Tuning a nanobody against a GyrI-like protein

The target is a GyrI-like domain-containing protein from Agrococcus sediminis: MTATTSTSTTGTTPRPTRSSTSCPPERAPRDPALAVAPLRCDAGRMDESTDPRLVTLQPTTIAAIRETVPMARITEFFDRAYRTVVRVMASQDIHPTGAPVGVYWSAPTDTIEMSAGFPADAAVAAEEGVAAERLPAGRAVQLTHAGAYGTMRASYDRFAAWAEEQGLPLGPVMWETYLTEPRPDVDPASMRTLITWPLQEPAGS

The starting nanobody, numbered sequentially along its chain: QVQLVESGGGLVQAEGSLRLSCLVSGDTFGAYAYGWYRQAPGKQREFVARIVSFGITDYADSVRGRFTISKDNSKKTLYLQMGSLQPEDTAVYYCRLGSGSSYWGQGTQVTVSS

Co-folded model of the target and the binder:
């Protein structure tokens, strides 16, 4: 039961835990550089914000299954893939280090190339279709969607509009992090999904 | 702030059963794993059982088939049902939540006598 390191030197807000973090200025600046202050504000509240923000991602390795999936079969894919990933991770003594992710490697048509998996504490050896995958690192835009999965379109529209307004070119790969457990007894309005969209790499130099 | 409080430990005879409880309070936003770990005297803490997101469970080989992890979200309580207990199960049992940080309870003693 240890206190966090988040004692505010300004003496303003209550100290958050390290899992809950901080806060833009009271008045939102129009300059995107100011709006993307690093995640050192307030414990945990960063993950609950629904405003788009620019972040810098650390390298992340996931254990995942990657397949080209018909759009009508995405739910079936997630159900099978996550169970297989967890079983394979356990058999190799590899443990999840964060919430599950769904990675979209291409724009959807009748199909989409996607991965389902978990961030992991070590790289899995390939087994049963499960392999280690590296998520793009570097600059990205993030937005937390609040609500049921069926209402995600509005958040993606707001995400895209904000990125265009800021002059931030979105890259071809993005992922969702499923922060709440989808259960029959959960209020859909309380569900939270983090959308992460790395910026486009500069053209090859 | 997340707090975890274990209960249900005690002295039990070999082949007996015990159910541990872990009351979880505070904001569990972003939780991806709930688990039980144990530490015997002079040994490192070791994994026992875990529920990860979507309700998927995982167990250490030494307890598979004898222990069952479960969670009651309405009571905010994680359980470990322990059966066929052996003296080597004697340890302090800790509840853990993974949610961006690791949160740990203070532990509950389980002693299995032969």
């Amino acid at each position: 039961m240890t206190a966090t390191t988040s004692t505010s030197t300004t003496g303003t807000t209550p100290r958050p835990t390290r899992s809950s973090t901080s806060c833009p200025p009271e008045r939102a600046p129009r300059d995107p550089a100011l709006a993307v202050a690093p995640l050192r504000c307030d414990a945990g509240r960063m993950d609950e914000s629904t405003d788009p923000r620019l972040v810098t991602l650390q390298p992340t390795t996931i254990a995942a299954i990657r397949e080209t999936v018909p759009m009508a079969r995405i739910t079936e894919f997630f159900d099978r893939a996550y169970r297989t990933v967890v079983r394979v991770m356990a058999s190799q003594d590899i443990h999840p280090t964060g919430a599950p992710v769904g990675v979209y490697w291409s724009a959807p048509t009748d199909t989409i190339e996607m991965s389902a998996g978990f961030p992991a504490d070590a790289a899995v050896a390939a087994e049963e279709g499960v392999a280690a995958e590296r998520l793009p690192a570097g600059r990205a835009v993030q937005l937390t969607h609040a609500g049921a999965y069926g209402t995600m379109r509005a958040s993606y529209d707001r995400f895209a509009a904000w990125a265009e307004e800021q002059g931030l070119p979105l890259g071809p790969v993005m992922w969702e992090t499923y922060l709440t457990e989808p259960r029959p007894d959960v209020d859909p309005a309380s569900m939270r999904t983090l959308i992460t969209w790395p910026l486009q790499e500069p053209a090859g130099s | 702030q997340v707090q975890l409080v274990e209960s249900g430990g005690g002295l039990v005879q070999a082949e007996g059963s015990l159910r541990l409880s872990c009351l979880v309070s505070g904001d569990t936003f972003g939780a991806y794993a709930y688990g039980w770990y144990r530490q015997a005297p002079g040994k490192q803490r070791e994994f026992v059982a875990r529920i990860v997101s979507f309700g998927i469970t995982d167990y250490a080989d030494s307890v598979r088939g004898r222990f069952t992890i479960s969670k009651d979200n309405s009571k905010k309580t994680l359980y470990l049902q322990m059966g066929s207990l052996q003296p080597e199960d004697t340890a302090v049992y800790y509840c853990r939540l993974g949610s961006g940080s690791s949160y740990w309870g203070q532990g509950t003693q389980v002693t299995v006598s032969s």

All structures and effects here are computed, not measured, with each outcome drawn from comparing predicted interfaces.

What does p.Gly55His do in the binder's CDR2? Predicted affinity is much lower. Gly55 has no consistent contact with the target, and with histidine there the binder cannot be placed reliably. The loop may need a small or flexible residue in this setting.

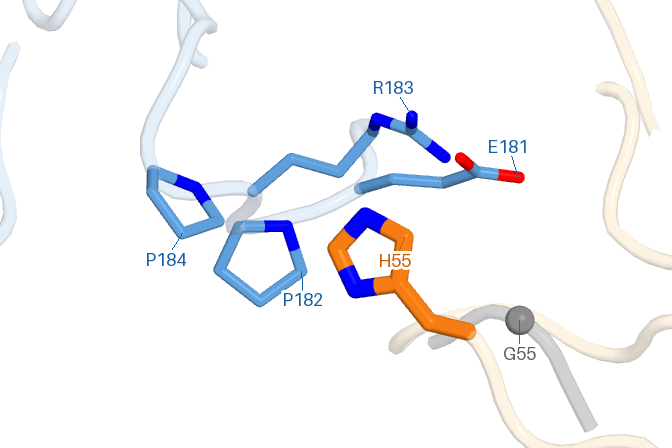
The p.Gly55His swap near target Glu181, Pro182 and Arg183, with the old side chain gray, the new one orange and target residues blue. Each close-up shows one of several predicted models, with close polar atoms joined by dashes; the text follows the consensus of the predictions, so the two can differ.

How about p.Phe54Gly, one position earlier? This also gives a much lower predicted affinity. Binder Phe54 nestles among target Tyr82, Pro100, Tyr178 and Pro182, ring-shaped partners that suit an aromatic side chain. Without it no dependable complex emerges, suggesting that this arrangement leans on the ring.

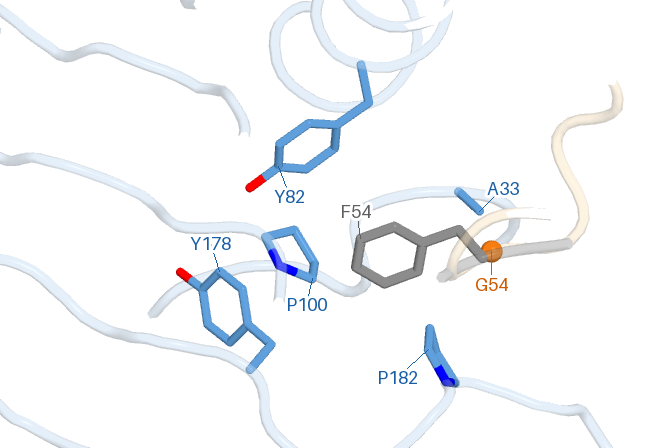
The p.Phe54Gly swap with target Tyr82, Pro100, Tyr178 and Pro182.

What happens when p.Ser53Lys joins p.Tyr103Asp in CDR3? Predicted affinity falls far below the starting design's. Binder Ser53 rests against target Pro100 and Phe118, a nonpolar spot that may reject a long, charged lysine. Binder Tyr103 has no regular partner, but with the variant's position uncertain, neither swap can be singled out.

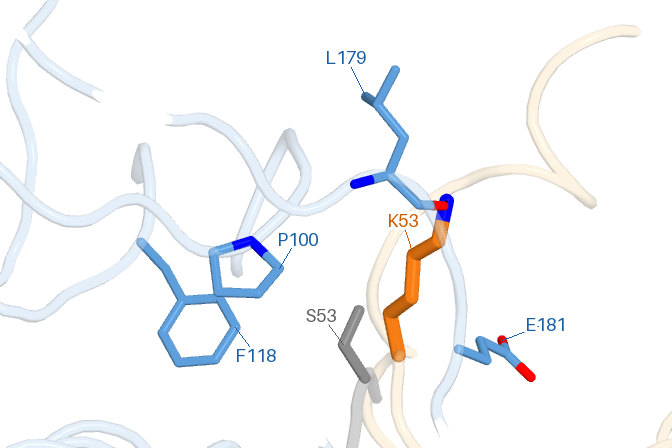
The p.Ser53Lys swap beside target Pro100 and Phe118.

Next, what comes of p.Ala31Val in CDR1 with p.Arg50Thr and p.Ser53Gly? The trio is much lower in predicted affinity, with no trustworthy placement. Binder Ala31 has no lasting contact, but Arg50 hydrogen bonds to target His95 and Ser53 meets target Pro100 and Phe118. Shortening both plausibly removes support.

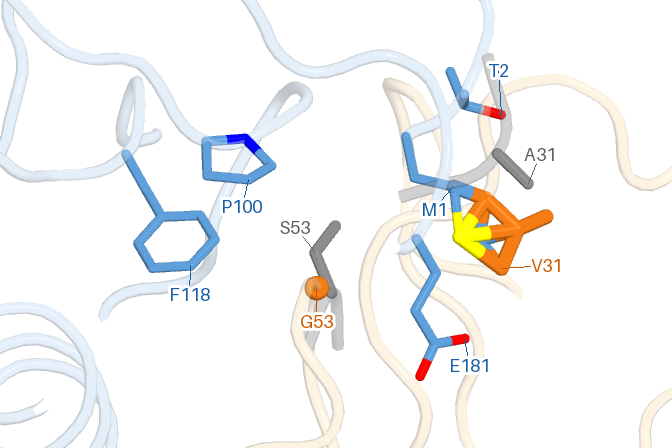
The p.Ser53Gly and p.Ala31Val swaps with target Pro100, Phe118 and Glu181.

How does the binder take p.Ala31Leu, p.Phe54Trp and p.Tyr103His? Predicted affinity is again far lower, and the complex is unresolved. Of the old residues, only Phe54 consistently engages the target. Tryptophan may be too large for its niche by target Tyr82 and Pro100, though the other swaps could contribute.

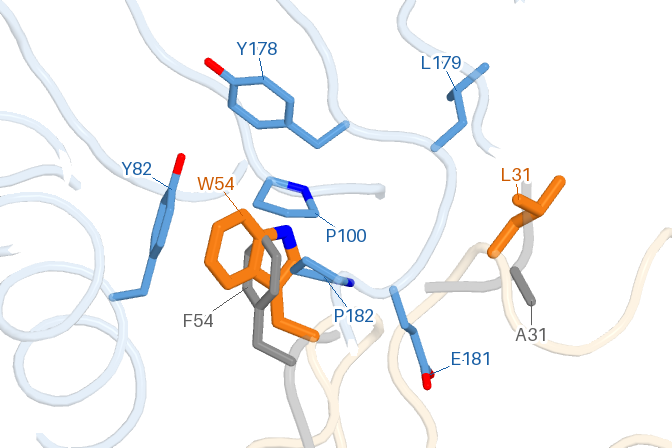
The p.Phe54Trp and p.Ala31Leu swaps with target Tyr82, Pro100, Tyr178 and Pro182.

And p.Tyr34Asn with p.Val52Tyr? Much lower predicted affinity follows, again without a credible complex, so the starting design remains the current lead. Binder Val52 lies against target Val86, where tyrosine could be too bulky. Binder Tyr34 has no stable target contact but may support the nanobody's own fold.

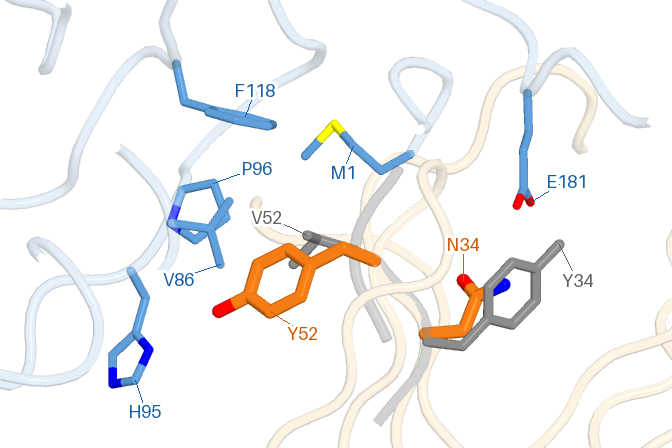
The p.Val52Tyr and p.Tyr34Asn swaps with target Val86, His95, Pro96 and Phe118.

What if p.Tyr32His, p.Phe54Gly and p.Gly55His arrive together? Predicted affinity is higher, and this becomes the current lead. The binder settles into a different position. Its Tyr32 lay along target residues 96 to 99 and hydrogen bonded to the Thr97 backbone. His32 instead meets target Ala99, Pro100 and Glu181 and hydrogen bonds to the backbones of Tyr178 and Leu179. Binder Ala33 picks up target His95 and Pro96, while Ser53 leaves target Pro100 and Phe118. Gly54 and His55 only graze the target.

Two of these swaps each lose badly alone, so context matters. Perhaps removing the Phe54 ring frees space around target Pro100 for His32, although no variant tests p.Tyr32His by itself.

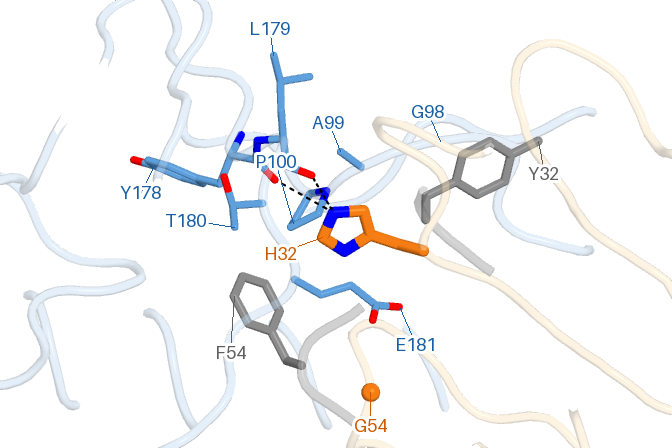
The p.Tyr32His and p.Phe54Gly swaps with target Ala99, Pro100, Tyr178, Leu179 and Glu181.

What is the effect of p.Arg96Lys in CDR3? Predicted affinity drops a long way. Binder Arg96 leans on target His95 and forms a salt bridge with Asp121, whereas the lysine variant finds no reliable placement. Since the charge is unchanged, arginine's reach and flat, hydrogen-bonding tip probably matter.

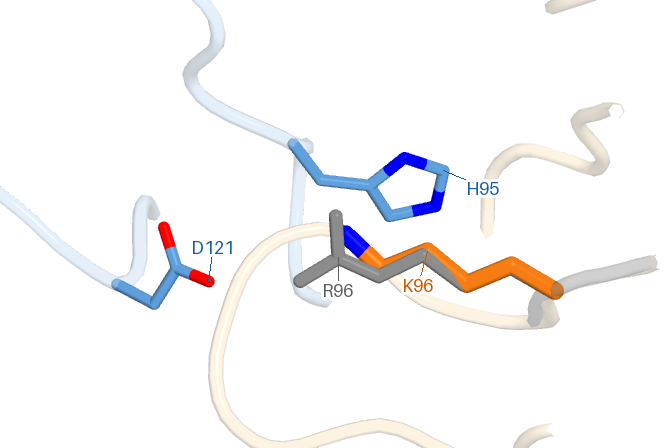
The p.Arg96Lys swap, laid onto the earlier design's pose, with target His95 and Asp121.

How do p.Phe29Ser and p.His32Phe fare in CDR1? They leave predicted affinity much lower. Binder Phe29 covers target Leu179 and Arg192, and serine loses that contact. Phe32 still fits against target Ala99, Pro100 and Glu181, but its ring cannot make histidine's hydrogen bonds to the target backbone. Either loss could be responsible.

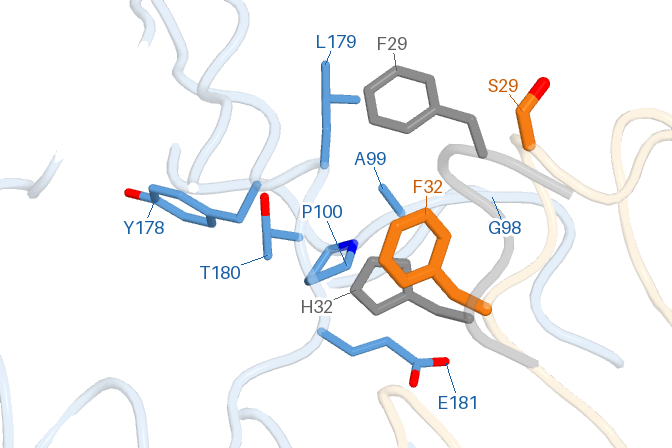
The p.His32Phe and p.Phe29Ser swaps with target Ala99, Pro100, Tyr178 and Leu179.

What about p.Phe29Leu with p.Arg50Glu? Predicted affinity is higher, and both enter the current lead. Binder Leu29 keeps the nonpolar contact with target Leu179 and Arg192. Glu50 keeps a hydrogen bond to target His95 but gives up arginine's contacts with Ala90, Ile94 and Pro96. Binder Gly30 gains backbone hydrogen bonds with target Ala99 and Leu179, and framework Phe47 moves from target Ala90 to His95, which binder Ala33 releases. Better seating of CDR1 may explain the gain, but the swaps are not separated.

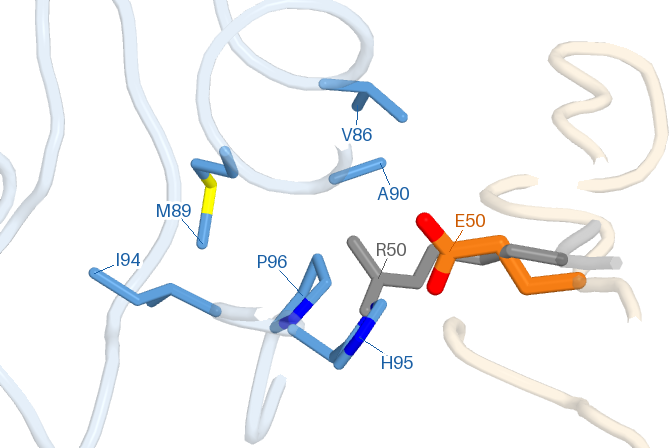
The p.Arg50Glu swap with target Ala90, Ile94, His95 and Pro96.

What does p.Asp58Asn change in CDR2? It gives a higher predicted affinity and joins the current lead. Both residues sit against target Ala90, so the contacts do not explain the gain. A neutral amide may simply be cheaper than a charge to hold against a nonpolar surface.

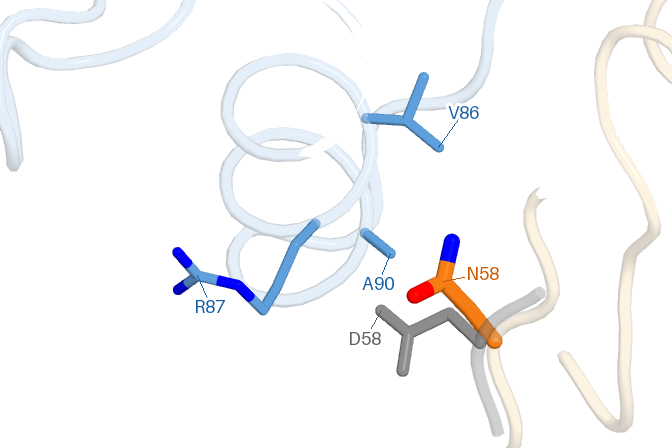
The p.Asp58Asn swap beside target Val86, Arg87 and Ala90.

How does the design respond to p.Leu29Ser with p.His32Tyr? Predicted affinity is far lower, and the binder's placement becomes uncertain. The swaps remove both the leucine that covers target Leu179 and Arg192 and the histidine that bonds to the target's Tyr178 and Leu179 backbone, probably undermining the hold of CDR1.

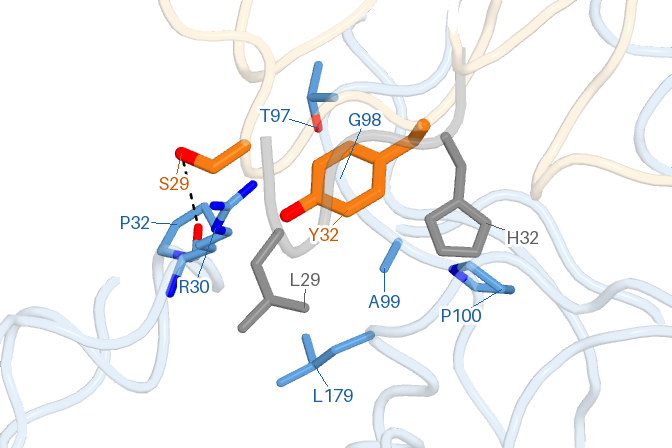
The p.His32Tyr and p.Leu29Ser swaps with target Ala99, Pro100 and Leu179.

Where do p.Ala33Glu and p.Ser53Val take it? To a much lower predicted affinity, with no convincing complex. Binder Ala33 touches target Pro96, and Ser53 now touches target Pro182. A charged glutamate or a branched valine could crowd these contacts, though which matters is unclear.

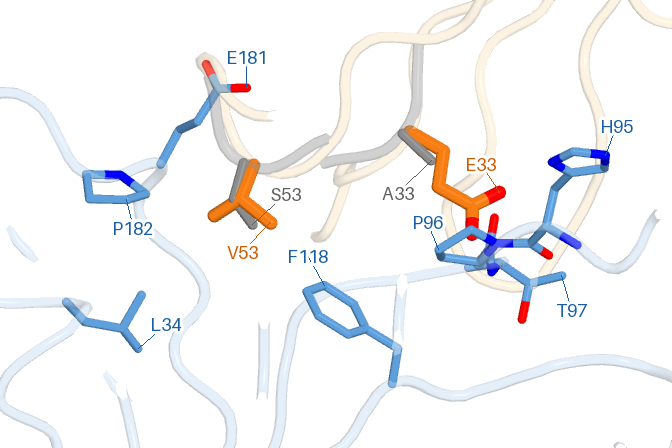
The p.Ser53Val and p.Ala33Glu swaps, laid onto the earlier design's pose, with target Pro96 and Pro182.

What follows from p.Val52Tyr, p.Ser53Met and p.His55Asp? Predicted affinity is much lower. Binder Asp55 forms a salt bridge with target Arg83, which histidine only brushed, and Met53 trades target Pro182 for Tyr82, Pro100 and Phe118. However, Tyr52 loses valine's contact with target Phe118, and the binder moves. Its Gly30 and His32 lose their hydrogen bonds to target Ala99 and Tyr178, respectively. The new contacts apparently cannot make up for unseating CDR1.

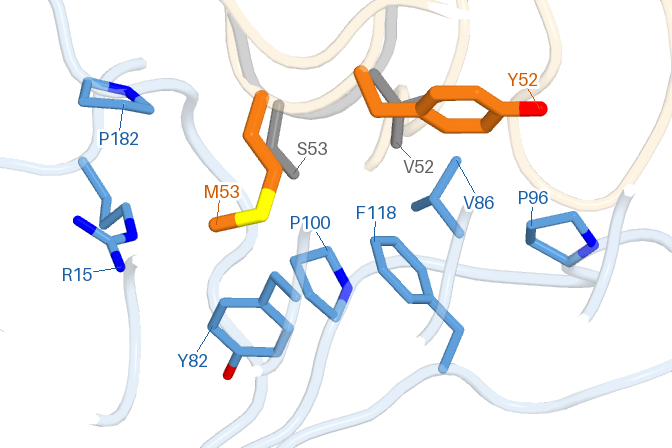
The p.Ser53Met and p.Val52Tyr swaps, with the old binder laid onto the new pose, near target Tyr82, Val86, Pro100 and Phe118.

What happens on restoring two original residues with p.His32Tyr and p.Gly54Phe? Predicted affinity ends up far lower. The binder slides toward its starting arrangement, with Tyr32 along target residues 96 to 99 and Phe54 against target Tyr82, Pro100 and Pro182. Gone are the hydrogen bonds from binder His32 to the target backbone, from Gly54 to target Glu181 and from Gly30 to target Ala99. This suggests that His32 and Gly54 work as a pair.

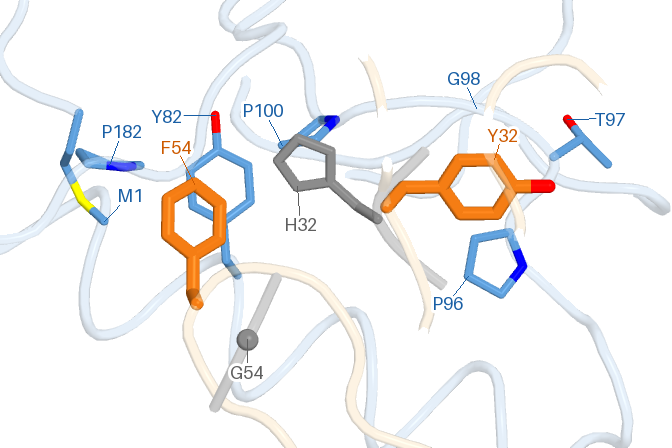
The p.His32Tyr and p.Gly54Phe swaps with target Tyr82, Pro96, Thr97, Pro100 and Pro182.

How do p.Ile56Met in CDR2 and p.Ser101Thr in CDR3 play out? Predicted affinity is higher, and the current lead takes both. Binder Ile56 meets target Arg83 and Val86, and the longer, more flexible methionine also reaches Tyr82 and Phe118. Thr101, like serine, only skims target Thr97. Methionine is the likelier contributor, though it is not tested alone.

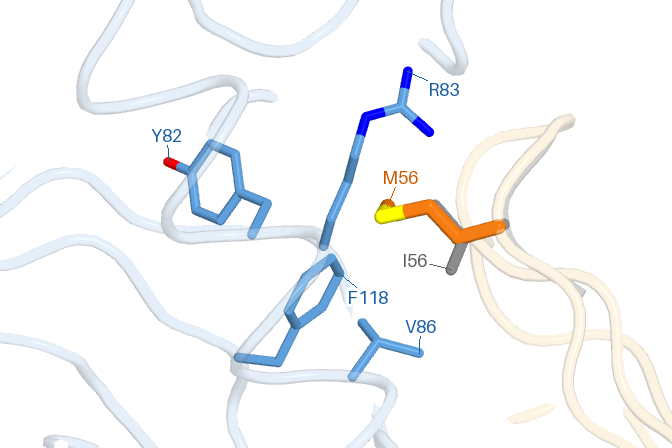
The p.Ile56Met swap with target Tyr82, Arg83, Val86 and Phe118.

What do p.Val52Ile and p.Asn58Ser bring? A much lower predicted affinity. Binder Ile52 meets target Val86, Pro96 and Phe118 just as valine does, while Ser58 keeps only a faint touch on target Val86 and Ala90. Looser contact at Ala90 or crowding by isoleucine could contribute, but the contacts hardly account for so large a drop.

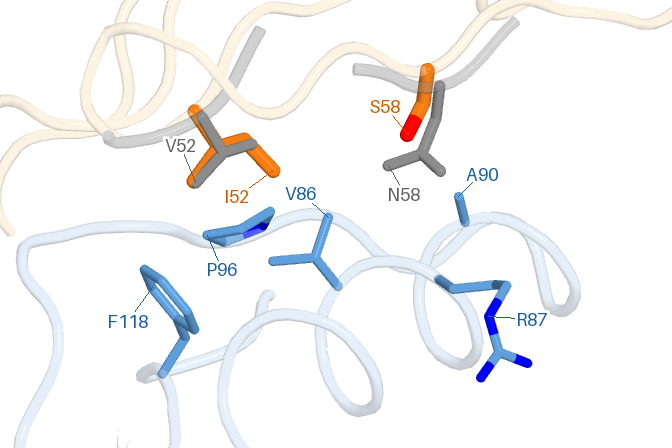
The p.Val52Ile and p.Asn58Ser swaps with target Val86, Ala90, Pro96 and Phe118.

The best design overall carries p.Phe29Leu, p.Tyr32His, p.Arg50Glu, p.Phe54Gly, p.Gly55His, p.Ile56Met, p.Asp58Asn and p.Ser101Thr. Its interface is confidently modelled, and its predicted affinity is much higher than at the start.

Its sequence is: QVQLVESGGGLVQAEGSLRLSCLVSGDTLGAHAYGWYRQAPGKQREFVAEIVSGHMTNYADSVRGRFTISKDNSKKTLYLQMGSLQPEDTAVYYCRLGSGTSYWGQGTQVTVSS

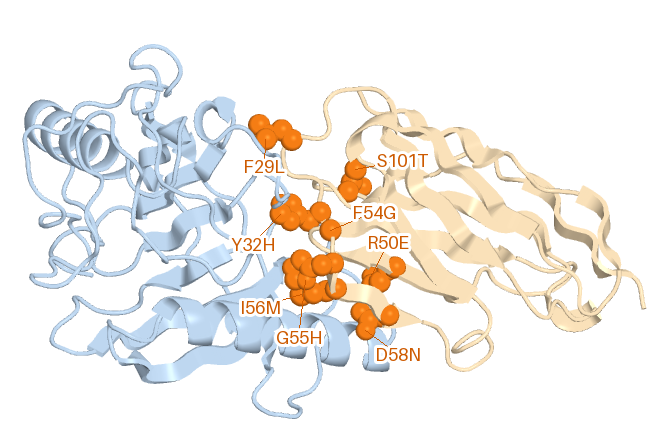
The whole final complex, with the target pale blue, the binder pale orange and side chains that differ from the start as orange spheres.

For this target, the predictions favor a binder that hydrogen bonds to exposed backbone. Binder Gly30 and His32 do so around target Ala99, Tyr178 and Leu179, while Arg96, Ser99 and Gly100 of CDR3 engage target Pro96 and Thr97. Beside these, the predictions favor a nonpolar binder residue such as Leu29 over target Leu179 and Arg192, and Glu50 and Phe47 at target His95. The patch around target Tyr82, Val86 and Phe118 suits compact Val52 and flexible Met56, and target Ala90 suits neutral Asn58. Binder positions 33 and 53 do best small, and Gly54 and His55 are favored only as a set with His32.

The predictions argue against lysine at binder position 96 and, from combined swaps only, against serine at 29 or 58, larger residues at 52 and 53, and a return to big aromatic rings at 32 and 54. Even a new salt bridge appears to be a poor trade when CDR1 loses its hold on the target backbone.